# Tuning a minibinder against a Fido domain protein

The target is a Fido domain-containing protein from Synergistales. Its binding site is mostly helical, with aromatic and aliphatic side chains lying among charged ones.

Target sequence: MPLPSIEWLCEDEIWEAISSLKEQYENDPICIINFNPIGYILKLEDISYFFEDNILLLASVIIRSIIQGHPLQDGNKRLGMFLGTYFLEKNGILITATDEAFFETAMEMACGNMRVEQLYCWLQTVCSTEE

Starting binder, 77 residues: MTDEELLEQVRAVFAGRKENRAREARARGEGEIEAVAERNDELQIAFLRVDGQLFDRYGPEELADILIRELEAIFAQ

Backbone model:
Amino acid sequence: MPLPSIEWLCEDEIWEAISSLKEQYENDPICIINFNPIGYILKLEDISYFFEDNILLLASVIIRSIIQGHPLQDGNKRLGMFLGTYFLEKNGILITATDEAFFETAMEMACGNMRVEQLYCWLQTVCSTEE
Amino acid sequence: MTDEELLEQVRAVFAGRKENRAREARARGEGEIEAVAERNDELQIAFLRVDGQLFDRYGPEELADILIRELEAIFAQ
């Protein structure tokens, strides 16, 4: 059986996302304070054997790693939402939830009220494949 | 939960995934294919729970190294 092809996030895409946030929110201290969550995201391909055909599972891990891993001084919720959406769209999946609902979900995760498996279940309810 | 107990859960998830991929390759008929798919769903949820516990305990960089090491060990068997 052929392995599915996943369009992974690359380092340059993550740096561009952070740069865009800094430009859009000039007065917020959007700066990297911990590289480790970004490092984890970039290593997901190396452990892809277990879950390489489950894009929603991977997006959940990406979003959680940014929101709860806190790579930035400020803007972690916004970065997690952007990278999660971008990763999903690269792989042919659209989030159909409103920006408001997604932000509320990100807030719950940031507060520790939502675990990564709960985020995965939520994405299953609000994501659809492109036709 | 001890560190060793958590690592045993990691090993169980990865070993289960390896076994289920072998079952998938051999599956013949609707019933076997359905059972493989159902087991795969269970393993994905189990992985996320273990990933969450590892993330809390070891942090993101160390978590990646742990998962890579355990995956390699499973395929060395």

Every structure and binding outcome here comes from prediction rather than measurement. Each mutant is built on the running best and compared with it.

## The second helix and its neighbors

The first mutant carries Q44→A in binder helix 2, where glutamine hydrogen-bonds to target N54 and rests against L57. As a result of this replacement, predicted affinity rises sharply. The alanine sits against target Y120, and binder R21 gains a salt bridge to target E52. A small, helix-friendly side chain may let the binder settle more comfortably. This mutant becomes the running best.

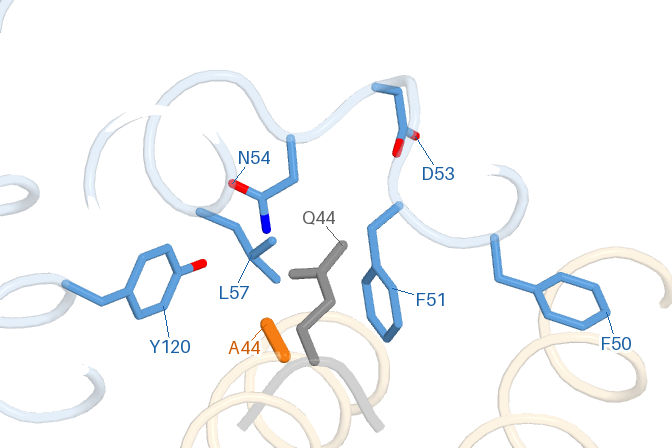
Q44→A, with the old side chain in gray, the new in orange, and target residues including N54, L57 and Y120 in blue. Dashes in these pictures mark polar contacts in a single prediction; the discussion ignores those that don't recur across predictions.

F55→D replaces a helix 2 ring that lies against target R64, S65, Q68 and G69. Swapping in aspartate is predicted to leave a far weaker binder. No reliable binding pose emerges, perhaps because a short, charged group cannot cover the surface the ring did.

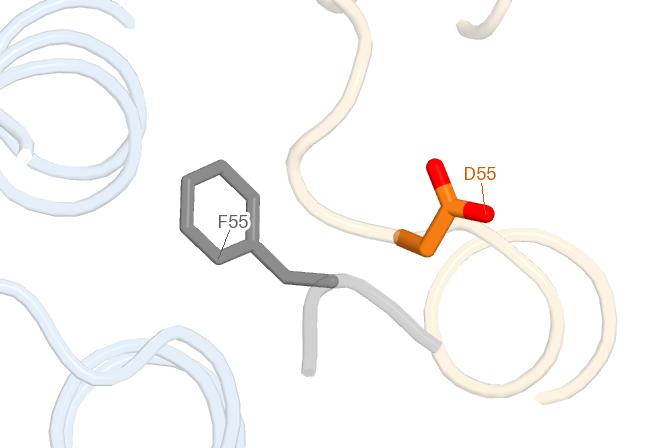
F55→D, with the previous binder superimposed on the mutant's pose.

P60→T and L71→N alter helix 3, where proline touches target N36, P37 and Y40, and leucine touches Y49 and F50. Against the target, the pair makes for an essentially unchanged binder in the prediction. Threonine hydrogen-bonds to the target's N36 backbone and still meets P37 and Y40, while asparagine contacts I47. Gains and losses may balance, and neither replacement is kept.

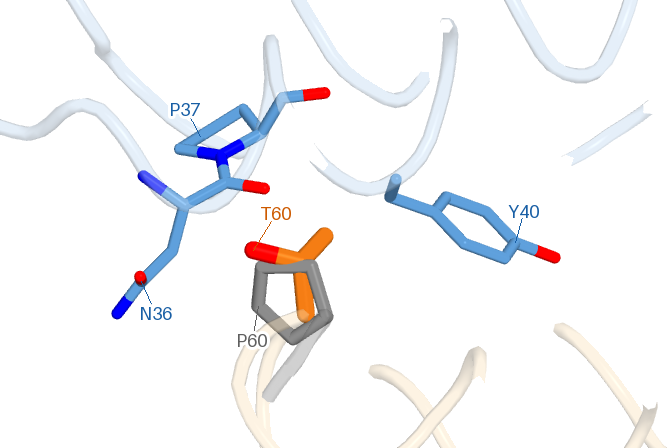
P60→T beside target N36, P37 and Y40.

F55→E puts glutamate in place of the ring lying along target R64, S65, Q68 and G69. As a result, much of the predicted affinity is lost. Glutamate forms a salt bridge with target R64 and a hydrogen bond with S65, but these apparently cannot substitute for broad aromatic packing.

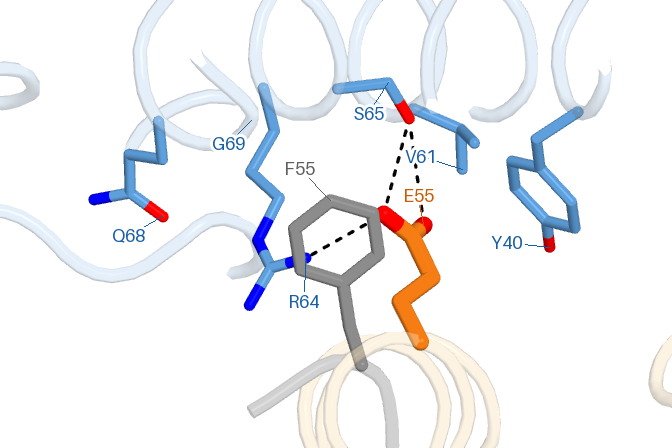
F55→E among target Y40, R64, S65, Q68 and G69.

R21→W comes with P60→Y. The helix 1 arginine touches target Y49 and F50, bonds to the Y49 backbone and pairs with E52; the proline meets target N36, P37 and Y40. Swapping in both rings is expected to weaken binding greatly. Tryptophan retains the packing but loses the polar links, while tyrosine reaches target G69 as binder F55 loses it. Either change could be responsible.

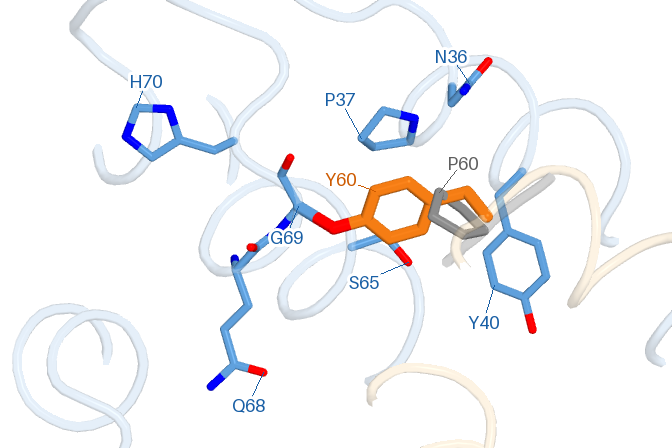
P60→Y near target N36, P37, Y40 and G69.

In helix 2, D41→K replaces an aspartate hydrogen-bonded to target Y120 and Q124, and R49→S shortens an arginine resting on target E117. Together they make for a far worse predicted binder. The pose is too uncertain to interpret, so the charge reversal and the missing arginine both remain suspects.

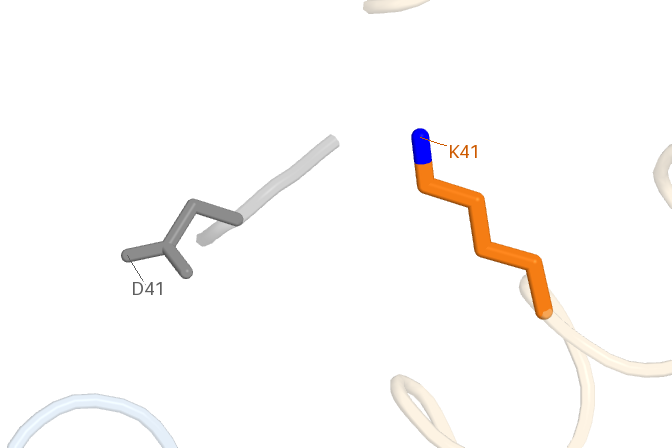
D41→K, with the previous binder overlaid on the new pose.

## Around the target's aromatic patch

R17→M and I74→V approach target F50 from helices 1 and 3. Both original residues touch it, and the arginine also bonds to its backbone, contacts F51 and pairs with D53. With these replacements, predicted affinity is neither gained nor lost to any real degree. Methionine stays against target F50 and F51, while valine has no lasting contact, suggesting that the vanished interactions are dispensable. The running best stands.

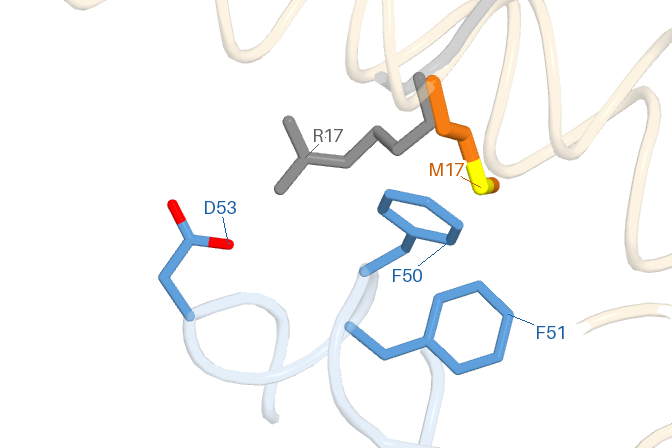
R17→M beside target F50, F51 and D53.

F47→Y adds a hydroxyl to a helix 2 ring touching target F51 and L57, while F75→L trims a helix 3 residue on target Y49. Swapping in the pair leaves a stronger predicted binder. Both new side chains keep the same partners, so the contacts do not explain the gain or assign it to either one. Both are carried forward.

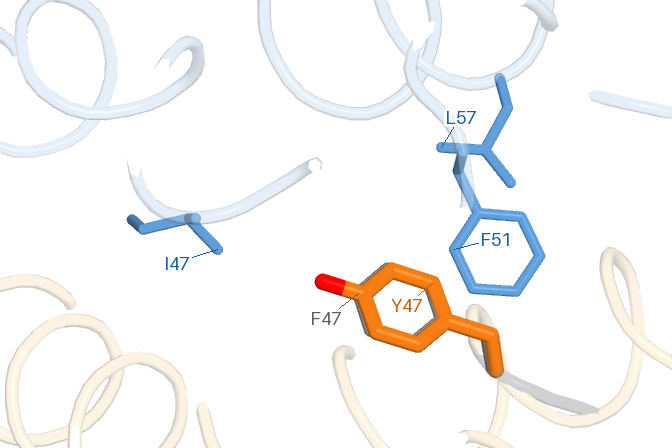
F47→Y with target I47, F51 and L57.

## The middle of helix 2 and the adjoining rings

D41→S removes the carboxylate bonded to target Y120 and Q124, and I45→L reshapes another side chain on Y120. As a result, computed affinity falls. Leucine still reaches target Y120, but serine makes no consistent contact. The cost could lie in the lost hydrogen bonds, the different branching, or both.

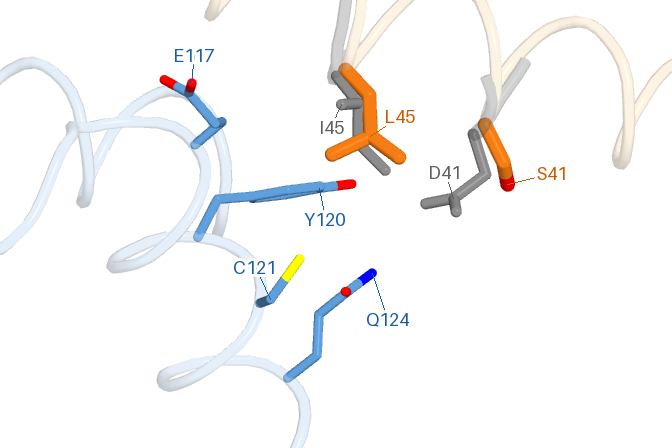
I45→L and D41→S near target E117, Y120, C121 and Q124.

L48→P changes a leucine nestled among target L57, V116, E117 and Y120. Swapping in proline leaves a much weaker binder in the model, with no dependable pose. Proline lacks the backbone hydrogen that a mid-helix position needs, so it probably distorts helix 2 as well as removing the leucine's packing.

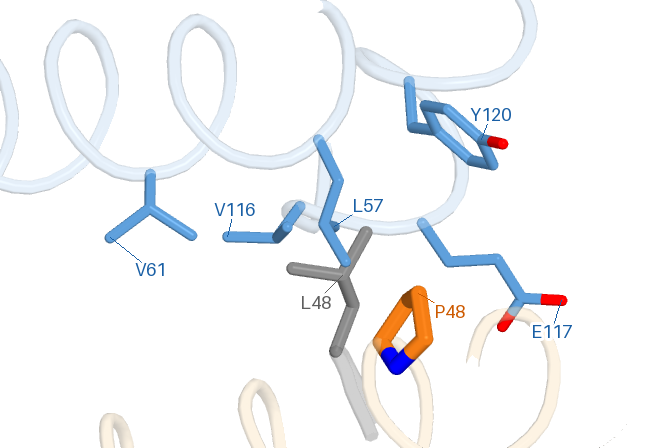
L48→P among target L57, V116, E117 and Y120.

F14→W enlarges a helix 1 ring on target F50, and Y47→F removes the hydroxyl from the ring touching target F51 and L57. The combination makes for a far worse predicted binder. Tryptophan spans target F50 and F51 and position 47 keeps its partners, but binder I74 loses target F50. Extra bulk may disturb the fit, though the reversion could also contribute.

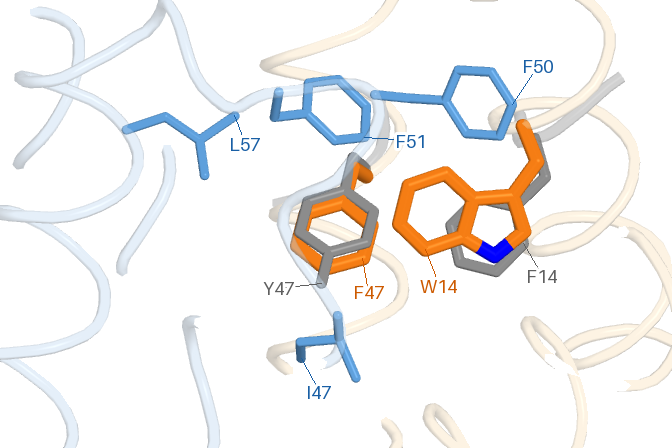
Y47→F and F14→W beside target I47, F50, F51 and L57.

I45→A, on its own, shortens the isoleucine lying on target Y120. Predicted affinity drops steeply as a result. Alanine no longer holds any contact with the target, and binder V13 and R17 lose target F51. Hydrophobic bulk here seems to help seat the binder.

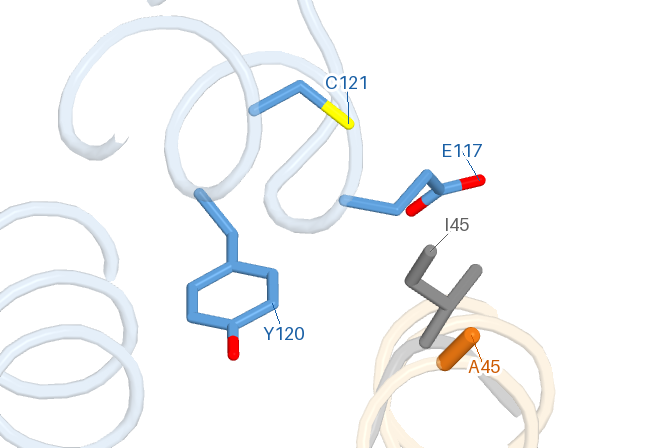
I45→A near target E117, Y120 and C121.

F14→R accompanies Y47→F, altering the ring on target F50 and the ring on target F51 and L57. Swapping in these residues is predicted to weaken binding severely. Arginine moves to target Y49 and hydrogen-bonds to it, the phenylalanine adds target F50, and binder R17 stops packing against F50 and F51. Both position 14 mutants are consistent with a preference for phenylalanine, but neither separates that from the reversion.

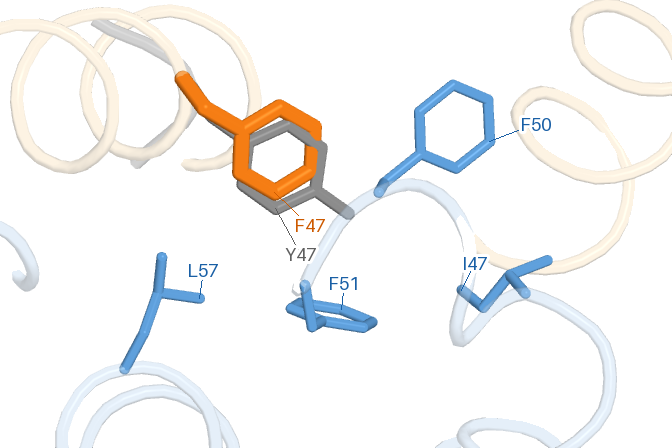
Y47→F with target I47, F50, F51 and L57.

## From target Y40 back to F50

D51→R reverses the charge of a helix 2 aspartate that hydrogen-bonds to target Y40 and forms a salt bridge with R64. Against the target, this makes for a far worse binder in the prediction. No trustworthy pose remains, plausibly because a long, positive side chain would be repelled by target R64.

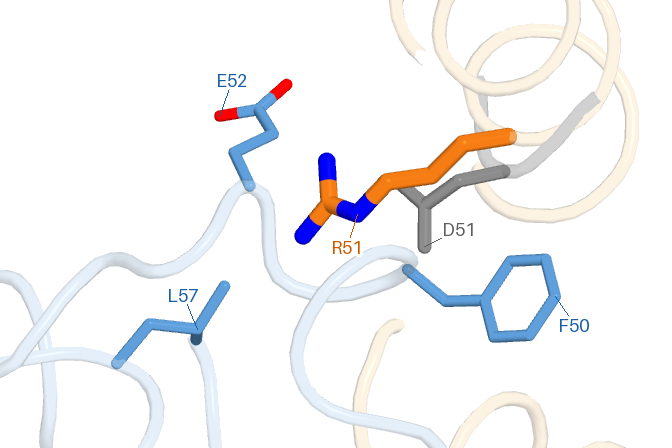
D51→R with target F50, E52 and L57, the previous binder superimposed on the new pose.

F55→Y modifies the ring on target R64, S65, Q68 and G69, while E61→L replaces a helix 3 glutamate hydrogen-bonded to target N36. Modelled affinity stays about level as a result. Tyrosine lies against target R64 and hydrogen-bonds to S65, and leucine touches N36 and G39. Retaining a ring probably explains the contrast with the acidic replacements at position 55. The pair is not carried forward.

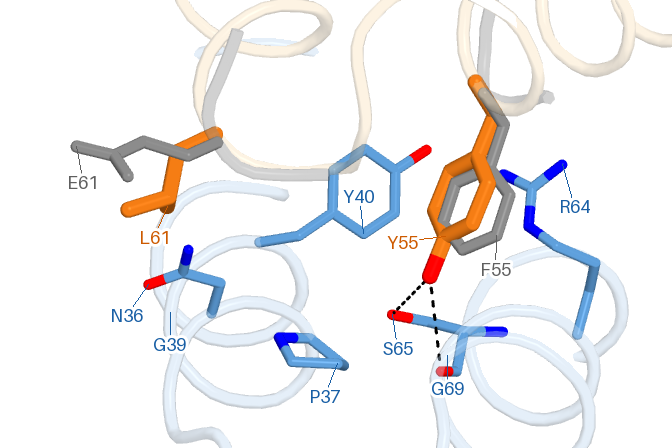
F55→Y and E61→L near target N36, G39, R64 and S65.

R17→Y replaces the arginine that touches target F50 and F51, bonds to the F50 backbone and pairs with D53; L63→V shortens a helix 3 residue on target Y40. Swapping in both leaves a stronger predicted binder. Tyrosine lies against target F50 and F51, and valine keeps Y40. Binder A64, I68 and L71 gain contacts with target K43, D46 and I47 respectively, although binder D41 loses its hydrogen bonds. Ring-to-ring packing or a closer fit of helix 3 may account for the gain, and both replacements are kept.

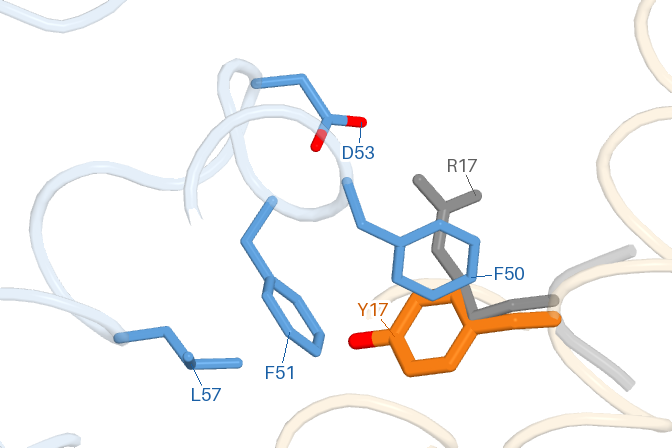
R17→Y beside target F50, F51, D53 and L57.

## The whole interface

The overall best design combines Q44→A, F47→Y, F75→L, R17→Y and L63→V. It has a confidently modelled interface and is predicted to bind far better than the start.

Final sequence: MTDEELLEQVRAVFAGYKENRAREARARGEGEIEAVAERNDELAIAYLRVDGQLFDRYGPEEVADILIRELEAILAQ

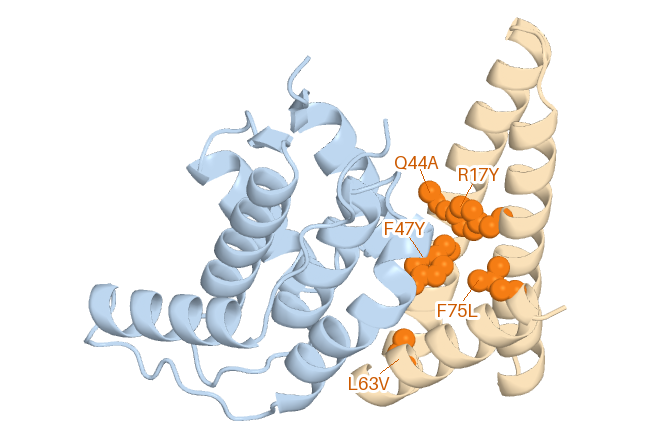
The final complex, with the target pale blue, the binder pale orange, and side chains that differ from the start as orange spheres.

The predictions favor a binder anchored through helix 2: small alanine at 44 and bulky isoleucine at 45 against target Y120, leucine at 48 among target L57, V116 and Y120, aspartate at 51 facing target R64, and an aromatic ring at 55 along target R64 and S65.

Evidence elsewhere comes from paired replacements and is less certain. It favors binder F14, Y17 and Y47 around target F50 and F51, with aliphatic residues at 63 and 75 in helix 3, and argues for keeping R21, D41, R49 and P60. The changes the predictions most clearly discourage are an acid at 55, arginine at 51, proline at 48 and truncation at 45.